# A nanobody against the amino-terminal surface of MepB

The surface of bacterial MepB covered by this nanobody comprises the amino terminus, the helix that follows it, a nearby loop and a few residues from later in the chain. It mixes hydrophobic side chains with lysines and glutamates.

Target sequence: MEELNTIIMFKELENNITEFKVTNLYKDNWNDEYEALNLSVNDKSAKSRLAKKTPKKKGYFLTLWQKDQENNNTPYNYSEFKDLLIVNILDENHKGQFVFPKEVLAERSILRTNEYNGKMAFRVYPTWEDNLNVSATKAQRWQSRYFHDLTHVRDLKKIKSLYFDN

Starting nanobody: QVQLVETGGGLVQPGGSLRLSCAASGFTFSSRVMGWARQVPGKGLEWVSYIFSDGLTVYQDSVKGRFTISRDNAKSTVYLQMNSLKPEDTAVYYCATIEVNYRRTTAKASWGQGTQVTVSS

The predicted pose of the binder on its target:
Amino acid sequence: MEELNTIIMFKELENNITEFKVTNLYKDNWNDEYEALNLSVNDKSAKSRLAKKTPKKKGYFLTLWQKDQENNNTPYNYSEFKDLLIVNILDENHKGQFVFPKEVLAERSILRTNEYNGKMAFRVYPTWEDNLNVSATKAQRWQSRYFHDLTHVRDLKKIKSLYFDN
Amino acid sequence: QVQLVETGGGLVQPGGSLRLSCAASGFTFSSRVMGWARQVPGKGLEWVSYIFSDGLTVYQDSVKGRFTISRDNAKSTVYLQMNSLKPEDTAVYYCATIEVNYRRTTAKASWGQGTQVTVSS
């Protein structure tokens, strides 16, 4: 069941949070290995990914690229990006979401701007990741502001803040 | 016992239309996620569309805008309207019912026997 894991995660949030409404849900064109979707949550547009654990490295990996006019992979542009990028985490022991505003992605050089080239992939570090090297610790620190853990309990205040107060 | 019976397949010219139906029994239809998948010759099974109990629909990118999934809970039937058909749409189309555990984030599918769709000049 491709993409169904991510859709189930969004439907669970909708079921438990009255203000959370999912619409306009469809498969994204590229990045197929990461359950790539487009959706809206209320009036916010989003892209979604399911990040993957990779061998020998901490954190979870995802791709975020598009095709240019010459059919080459290229980063997304800030000016045309959705309001949010949602990065879902689902493994045997843990479940969670990062909710990144596009402005944060641009500040962190993930989206292409006049100032930054952008990236086609990056790693996320949920708060349960420990024993990180210096670079990964710095990444986890800024990412934690946009993360909510779904493993056991939902932090409704944080979830509403991430989706609605940005 | 879960039963899913697909109908409406056949031979059609490129650009033509077909409407698939799937009659369901043996479970509470109105609470299930329903879907369509297809097996293209020489390839594995790929999903085409899902429809949730609240009417939320999801489409594979290659069919978005051409195919429409719908359900009639009173008749326990799910439909797939296929327009602007292409030779690449040639496949056996299977109806599915999906039992979802939202807390565990798991899903279990049951399948019909399938119906052949052939798009050829």

All structures and binding outcomes here are predictions, with no experimental measurements behind them. Residues are numbered sequentially along each chain, not by an antibody scheme. Every substitution is in the nanobody, and each variant is built on and compared with the reference, the best design up to that point.

## 1. Tyr102 to Ala

Tyr102, in CDR3, lies against Ile8, Lys11 and Glu12 of the target helix. With Ala in its place, predicted affinity falls sharply. The variant has no reliable docked position, probably because a methyl group cannot cover the helix face as the ring does.

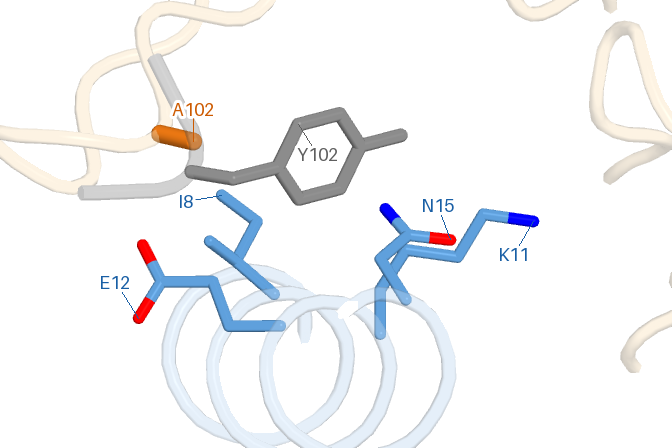
Tyr102 to Ala beside Ile8, Lys11 and Glu12, with the old side chain gray, the new one orange and target residues blue. Throughout, dashed lines are the polar contacts of just the one model drawn; the discussion ignores those that don't recur across predictions.

## 2. Thr57 to Tyr, Tyr102 to Trp, Arg103 to Lys

Thr57 in CDR2 grazes target Leu25, Tyr102 covers the helix, and Arg103 in CDR3 makes a backbone hydrogen bond to target Lys95. The combination is computed to be strongly unfavorable. No dependable complex emerges, and the blame cannot be divided among the substitutions.

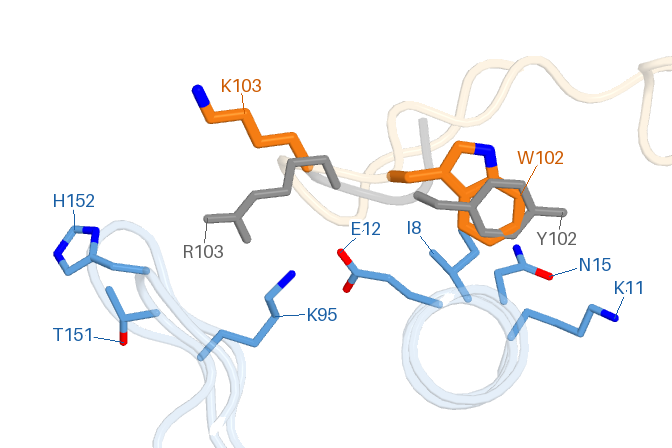
Tyr102 to Trp and Arg103 to Lys, with target Ile8, Lys11, Glu12 and Lys95.

## 3. Phe52 to Trp, Thr57 to Ile, Asn101 to Tyr

Phe52 in CDR2 rests on target Ile7 and Lys11, while Thr57 and Asn101 only brush target Leu25 and Ile8, respectively. This variant is a much poorer predicted binder. Its placement is uncertain; crowding by the larger side chains is one possible cause.

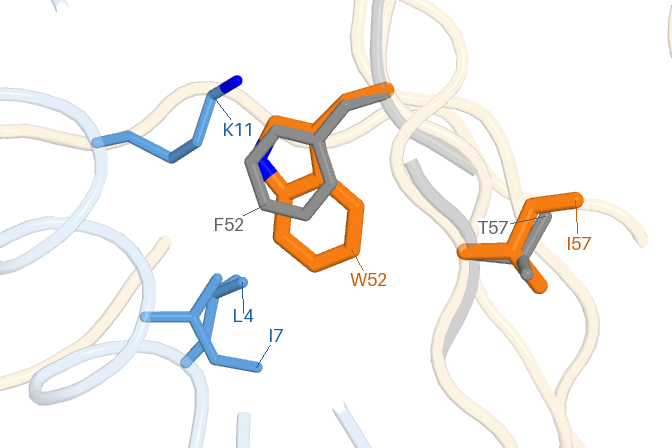
Phe52 to Trp and Thr57 to Ile, overlaid on the reference pose, with target Leu4, Ile7 and Lys11.

## 4. Thr57 to Val, Val58 to Tyr, Arg103 to Trp

Thr57 skims target Leu25, Val58 in CDR2 contacts target Ile7 and Leu25, and Arg103 bonds through its backbone to target Lys95. The modelled interaction gets stronger, and this variant becomes the reference.

Tyr58 keeps the valine's partners, reaches target Tyr26, Lys27 and Leu37, and hydrogen-bonds to target Glu3, which framework Trp47 releases. Trp103 retains the backbone bond and adds packing on target His152 and Arg154. Val57 remains peripheral. Wider coverage by the aromatic rings plausibly helps, but no substitution can be credited alone here.

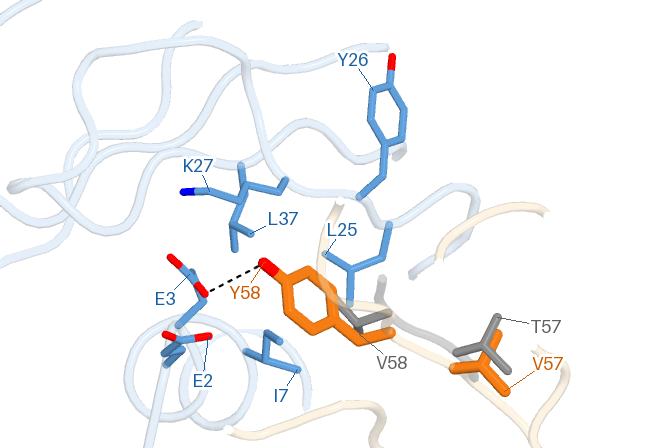
Val58 to Tyr and Thr57 to Val, with target Glu3, Ile7, Leu25, Tyr26, Lys27 and Leu37.

## 5. Val57 to Thr

Val57 makes only glancing contact with target Leu25. Restoring Thr is predicted to be very harmful. The variant cannot be placed with confidence, a result that so marginal a contact does not explain.

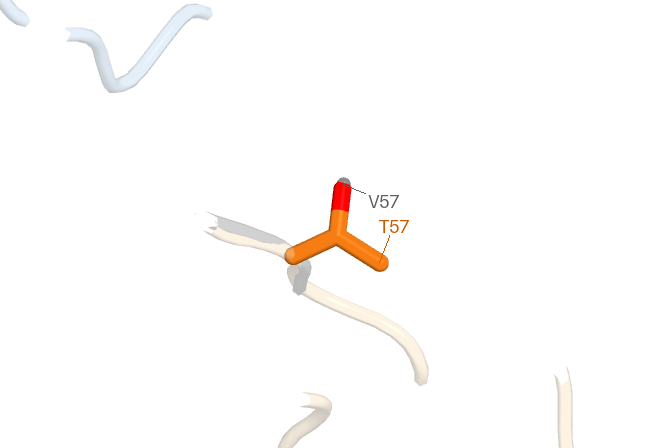
Val57 to Thr, overlaid on the reference pose, with no target residue near enough to draw.

## 6. Tyr50 to Leu, Val57 to Thr

Tyr50 in CDR2 sits against target Leu4 and hydrogen-bonds to the backbone of target Glu2; Val57 grazes target Leu25. Predicted affinity rises, and both substitutions enter the reference.

Leu50 lightly touches target Leu4 and Ile7, and Thr57 stays marginal. Elsewhere Leu45 gains target Met1, Leu56 gains target Val22, and Tyr59 forms a main-chain hydrogen bond with target Lys27, while Tyr58 loses target Glu3 and Leu37. Since Thr57 alone fares badly, the gain points to Leu50, whose smaller side chain may let its neighbors settle closer.

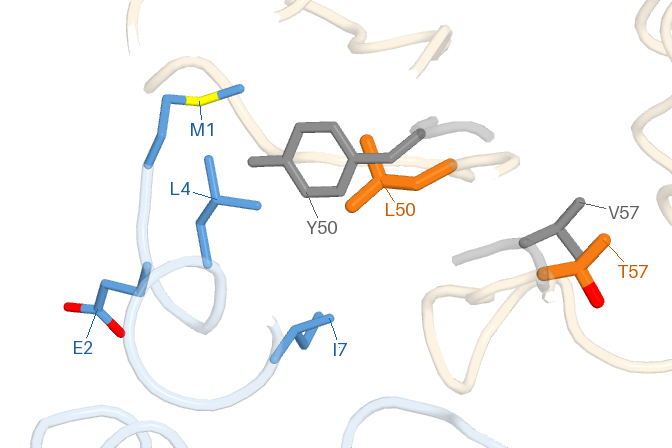
Tyr50 to Leu and Val57 to Thr, with target Met1, Glu2, Leu4 and Ile7.

## 7. Thr57 to Met

Thr57 again sits at the fringe of target Leu25. The substitution is computed to be favorable and is carried forward into the reference.

Met57 scarcely touches Leu25 either. However, Trp47 now contacts target Glu2 and hydrogen-bonds to its backbone, and Leu50 rests more fully on target Leu4. The benefit therefore seems indirect.

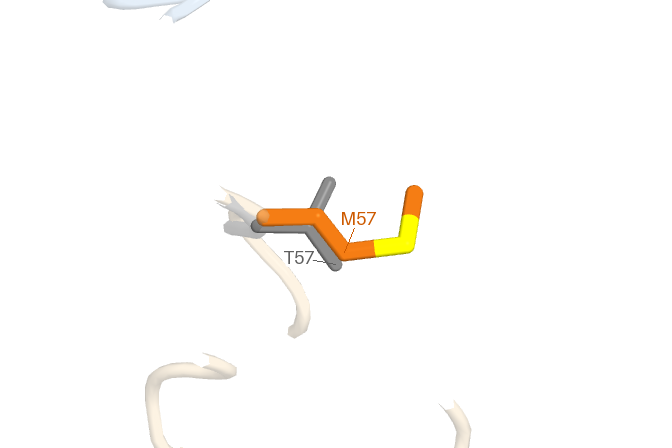
Thr57 to Met, with no target residue near enough to draw.

## 8. Leu50 to His, Tyr58 to Arg

Leu50 contacts target Leu4, and Tyr58 in this reference spans target Ile7, Leu25, Tyr26, Lys27 and Leu37. The modelled interaction gets far weaker. No convincing binding mode remains. Both replacements bring polar groups to largely hydrophobic partners, and either could be responsible.

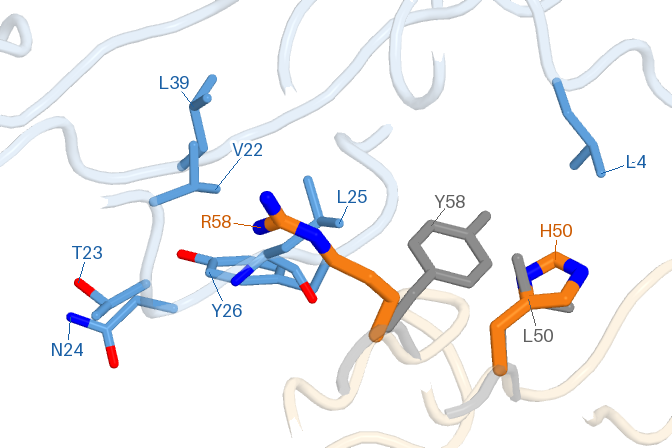
Tyr58 to Arg and Leu50 to His, overlaid on the reference pose, with target Leu4, Val22, Leu25 and Tyr26.

## 9. Asp54 to Tyr, Tyr59 to Asn, Thr105 to Ser

In CDR2, Asp54 forms a salt bridge with target Lys11, close to the like charge of target Glu14, and Tyr59 pairs its backbone with target Leu25 and Lys27. Thr105 in CDR3 nestles against target Asn5, Ile8 and Leu90 and hydrogen-bonds to target Lys95.

Predicted affinity drops steeply. The docking is unreliable; losing the acidic group or the threonine methyl could matter, but neither loss is isolated.

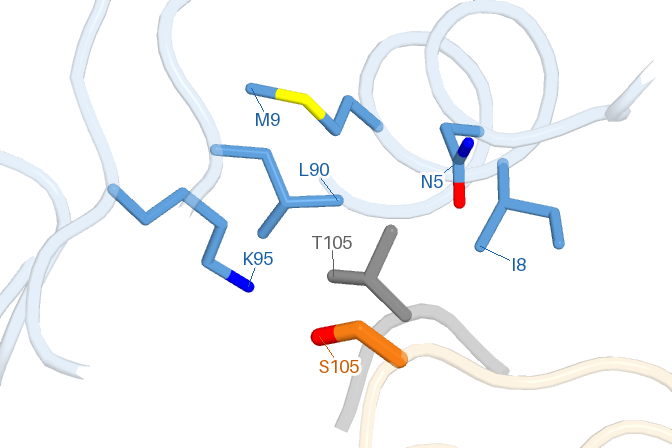
Thr105 to Ser, overlaid on the reference pose, with target Asn5, Ile8, Leu90 and Lys95.

## 10. Tyr102 to Arg, Thr106 to Tyr

Tyr102 covers target Ile8, Lys11 and Glu12, whereas Thr106 in CDR3 just reaches Ile8. Together these substitutions are predicted to be severely harmful.

Arg102 only brushes target Glu12 and Lys95, Tyr106 finds no lasting partner, and Trp103 loses target Lys95, His152 and Arg154. This part of CDR3 appears to loosen, though the cause could lie with either substitution.

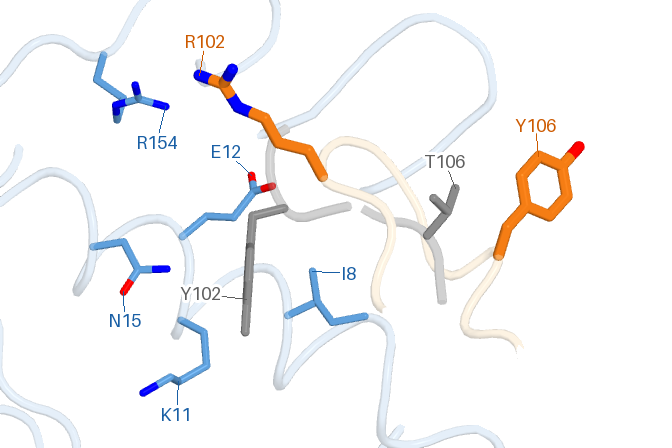
Tyr102 to Arg and Thr106 to Tyr, with target Ile8, Lys11, Glu12 and Arg154.

## 11. Tyr58 to Val

Tyr58 bridges target Ile7, the loop from Leu25 to Lys27, and Leu37. Returning to the starting valine gives a far poorer predicted binder.

Val58 contacts only target Met1 and Ile7. Leu45 loses Met1, and Trp47 loses target Glu2. The ring's reach seems necessary to hold helix and loop together, supporting a role for Tyr58 in variant 4.

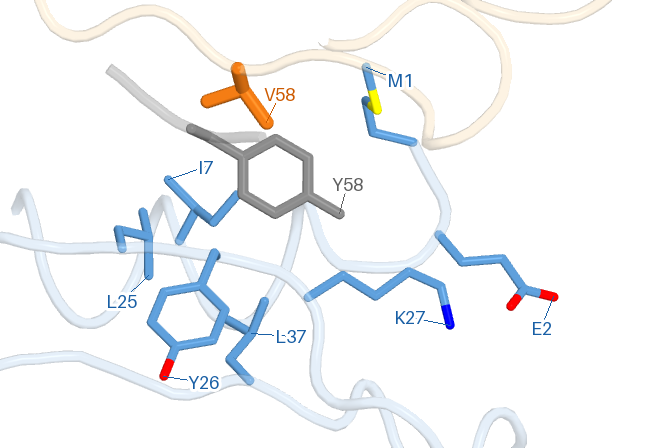
Tyr58 to Val, with target Met1, Ile7, Leu25, Tyr26, Lys27 and Leu37.

## 12. Tyr102 to Asn

The Tyr102 ring lies across target Ile8, Lys11 and Glu12. With Asn, the modelled interaction gets weaker.

Asn102 merely skims target Glu12 and Lys95. Trp103 loses target Lys95 and His152, and Trp47 its hydrogen bond to target Glu2. A short amide apparently cannot replace a broad surface against Ile8 and the aliphatic stems of the charged residues.

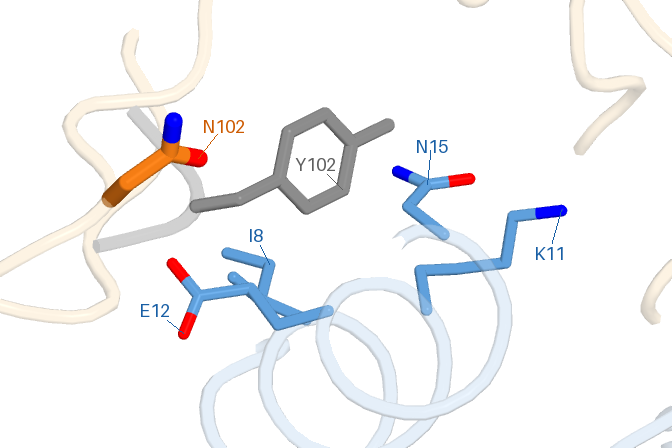
Tyr102 to Asn, with target Ile8, Lys11, Glu12 and Asn15.

## 13. Tyr59 to Pro

Tyr59 makes main-chain hydrogen bonds with target Leu25 and Lys27. Proline here is computed to be unfavorable.

Pro59 has no persistent target contact, and Trp47 loses target Glu2, although Tyr58 regains its bond to target Glu3. Proline lacks an amide hydrogen and constrains the backbone, which probably disrupts the pairing.

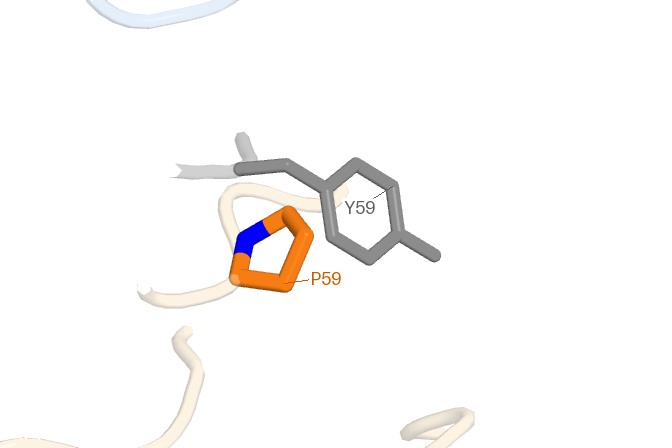
Tyr59 to Pro, with no target residue near enough to draw.

## 14. Leu50 to Tyr

Leu50 rests on target Leu4. When the original Tyr returns, predicted affinity falls substantially.

Tyr50 contacts target Leu4 and Ile7 and hydrogen-bonds to the backbone of target Glu2. Trp47 loses both that bond and Leu4, and Leu45 loses target Met1. The ring seems to compete with the framework, so a residue can gain contacts while the interface suffers.

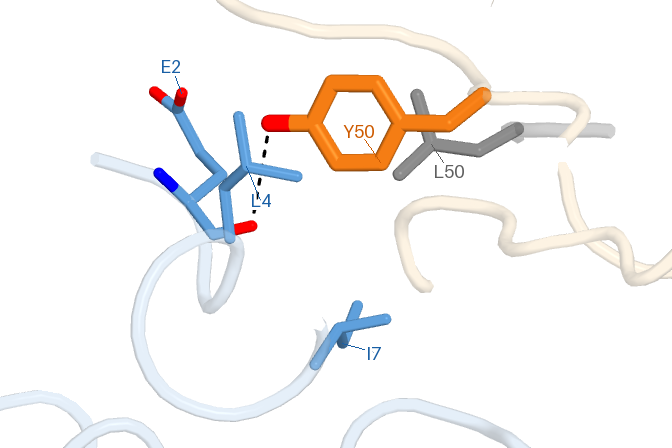
Leu50 to Tyr, with target Glu2, Leu4 and Ile7.

## 15. Leu56 to Glu, Tyr102 to Glu, Thr105 to Phe

Leu56 in CDR2 lies on target Lys11, Val22 and Leu25; Tyr102 covers the helix; Thr105 fits among target Asn5, Ile8, Leu90 and Lys95. The set is computed to be highly unfavorable. No trustworthy arrangement results. Charges beside hydrophobic partners and a ring in the threonine's niche are both plausible causes.

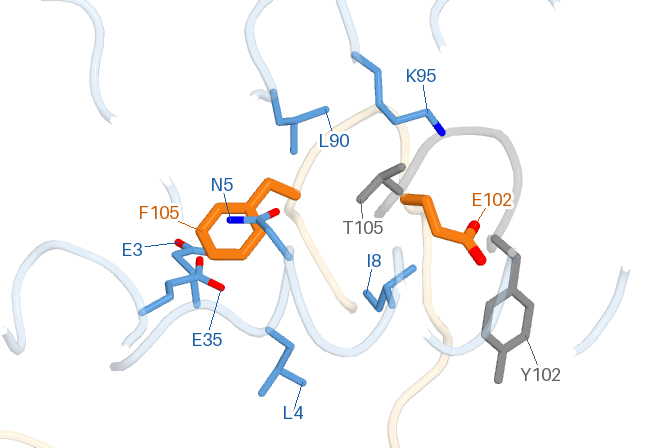
Thr105 to Phe and Tyr102 to Glu, overlaid on the reference pose, with target Asn5, Ile8, Leu90 and Lys95.

## 16. Leu50 to Phe

Leu50 has target Leu4 as its partner. The Phe variant is a poorer predicted binder, though by less than the Tyr variant.

Phe50 contacts target Leu4 and Ile7, but Trp47 loses target Glu2 and Leu4. Since Phe has no hydroxyl, ring bulk itself probably accounts for part of the penalty.

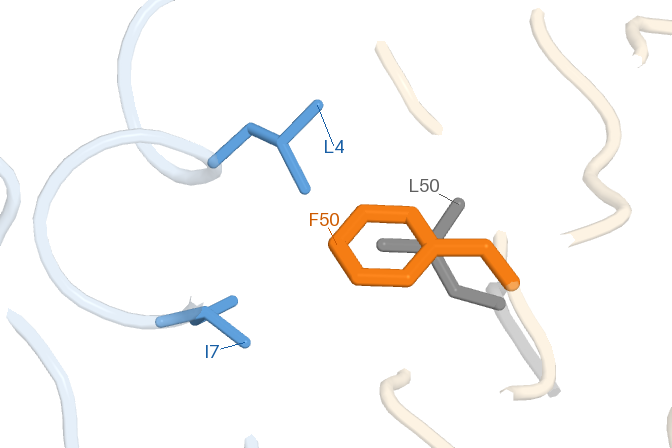
Leu50 to Phe, with target Leu4 and Ile7.

## 17. Leu50 to His, Tyr59 to Trp, Tyr102 to Trp

Leu50 touches target Leu4, Tyr59 pairs with the target loop's backbone, and Tyr102 lies along the helix. The modelled interaction weakens greatly. The complex is too uncertain to interpret, and none of these replacements is tested singly.

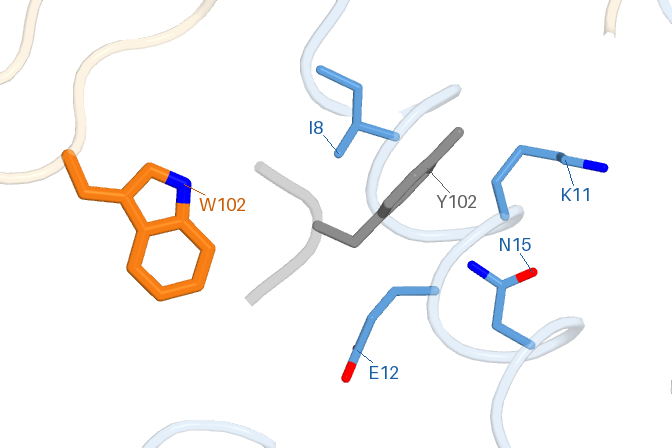
Tyr102 to Trp, overlaid on the reference pose, with target Ile8, Lys11, Glu12 and Asn15.

## 18. Tyr58 to Gly

Tyr58 extends from target Ile7 across the Leu25 loop to Leu37. Removing its side chain is predicted to be very harmful.

Gly58 retains only a trace of contact with target Leu25, while Leu45 loses target Met1 and Trp47 loses target Glu2. As with valine, losing the ring appears to unsettle the framework contacts too.

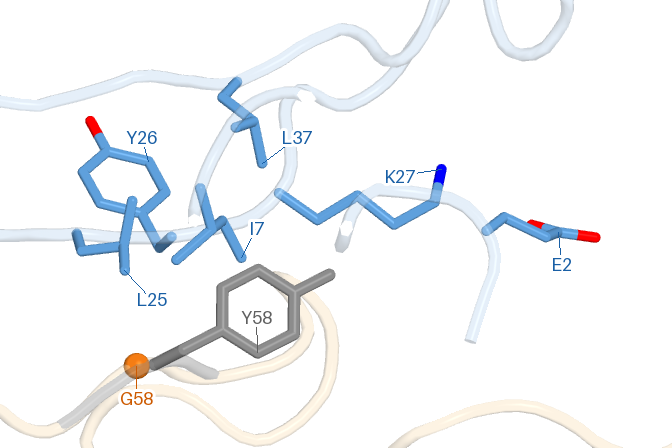
Tyr58 to Gly, with target Ile7, Leu25, Tyr26, Lys27 and Leu37.

## What MepB asks of a binder

The best design is variant 7, which differs from the start by Leu50, Met57, Tyr58 and Trp103. It is a far better predicted binder, with a confidently modelled interface.

Final nanobody: QVQLVETGGGLVQPGGSLRLSCAASGFTFSSRVMGWARQVPGKGLEWVSLIFSDGLMYYQDSVKGRFTISRDNAKSTVYLQMNSLKPEDTAVYYCATIEVNYWRTTAKASWGQGTQVTVSS

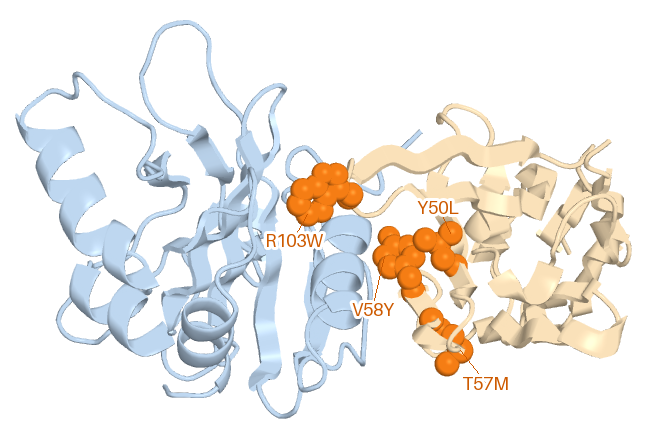
The final complex, with MepB pale blue, the nanobody pale orange and side chains that differ from the start as orange spheres.

The predictions favor tyrosine at two nanobody positions: 58, spanning target Ile7 and the Leu25 loop, and 102, covering target Ile8, Lys11 and Glu12. At 50 they prefer leucine, which seems to leave Trp47 room to engage the target's amino terminus. Position 59 needs a backbone able to pair with the loop, and Met suits 57, apparently indirectly.

Phe52, Leu56 and Trp103 add packing, Asp54 meets target Lys11, and Thr105 bonds to target Lys95, but their individual contributions are not isolated. The computed outcomes argue against small side chains at 58 or 102, aromatic rings at 50 and proline at 59.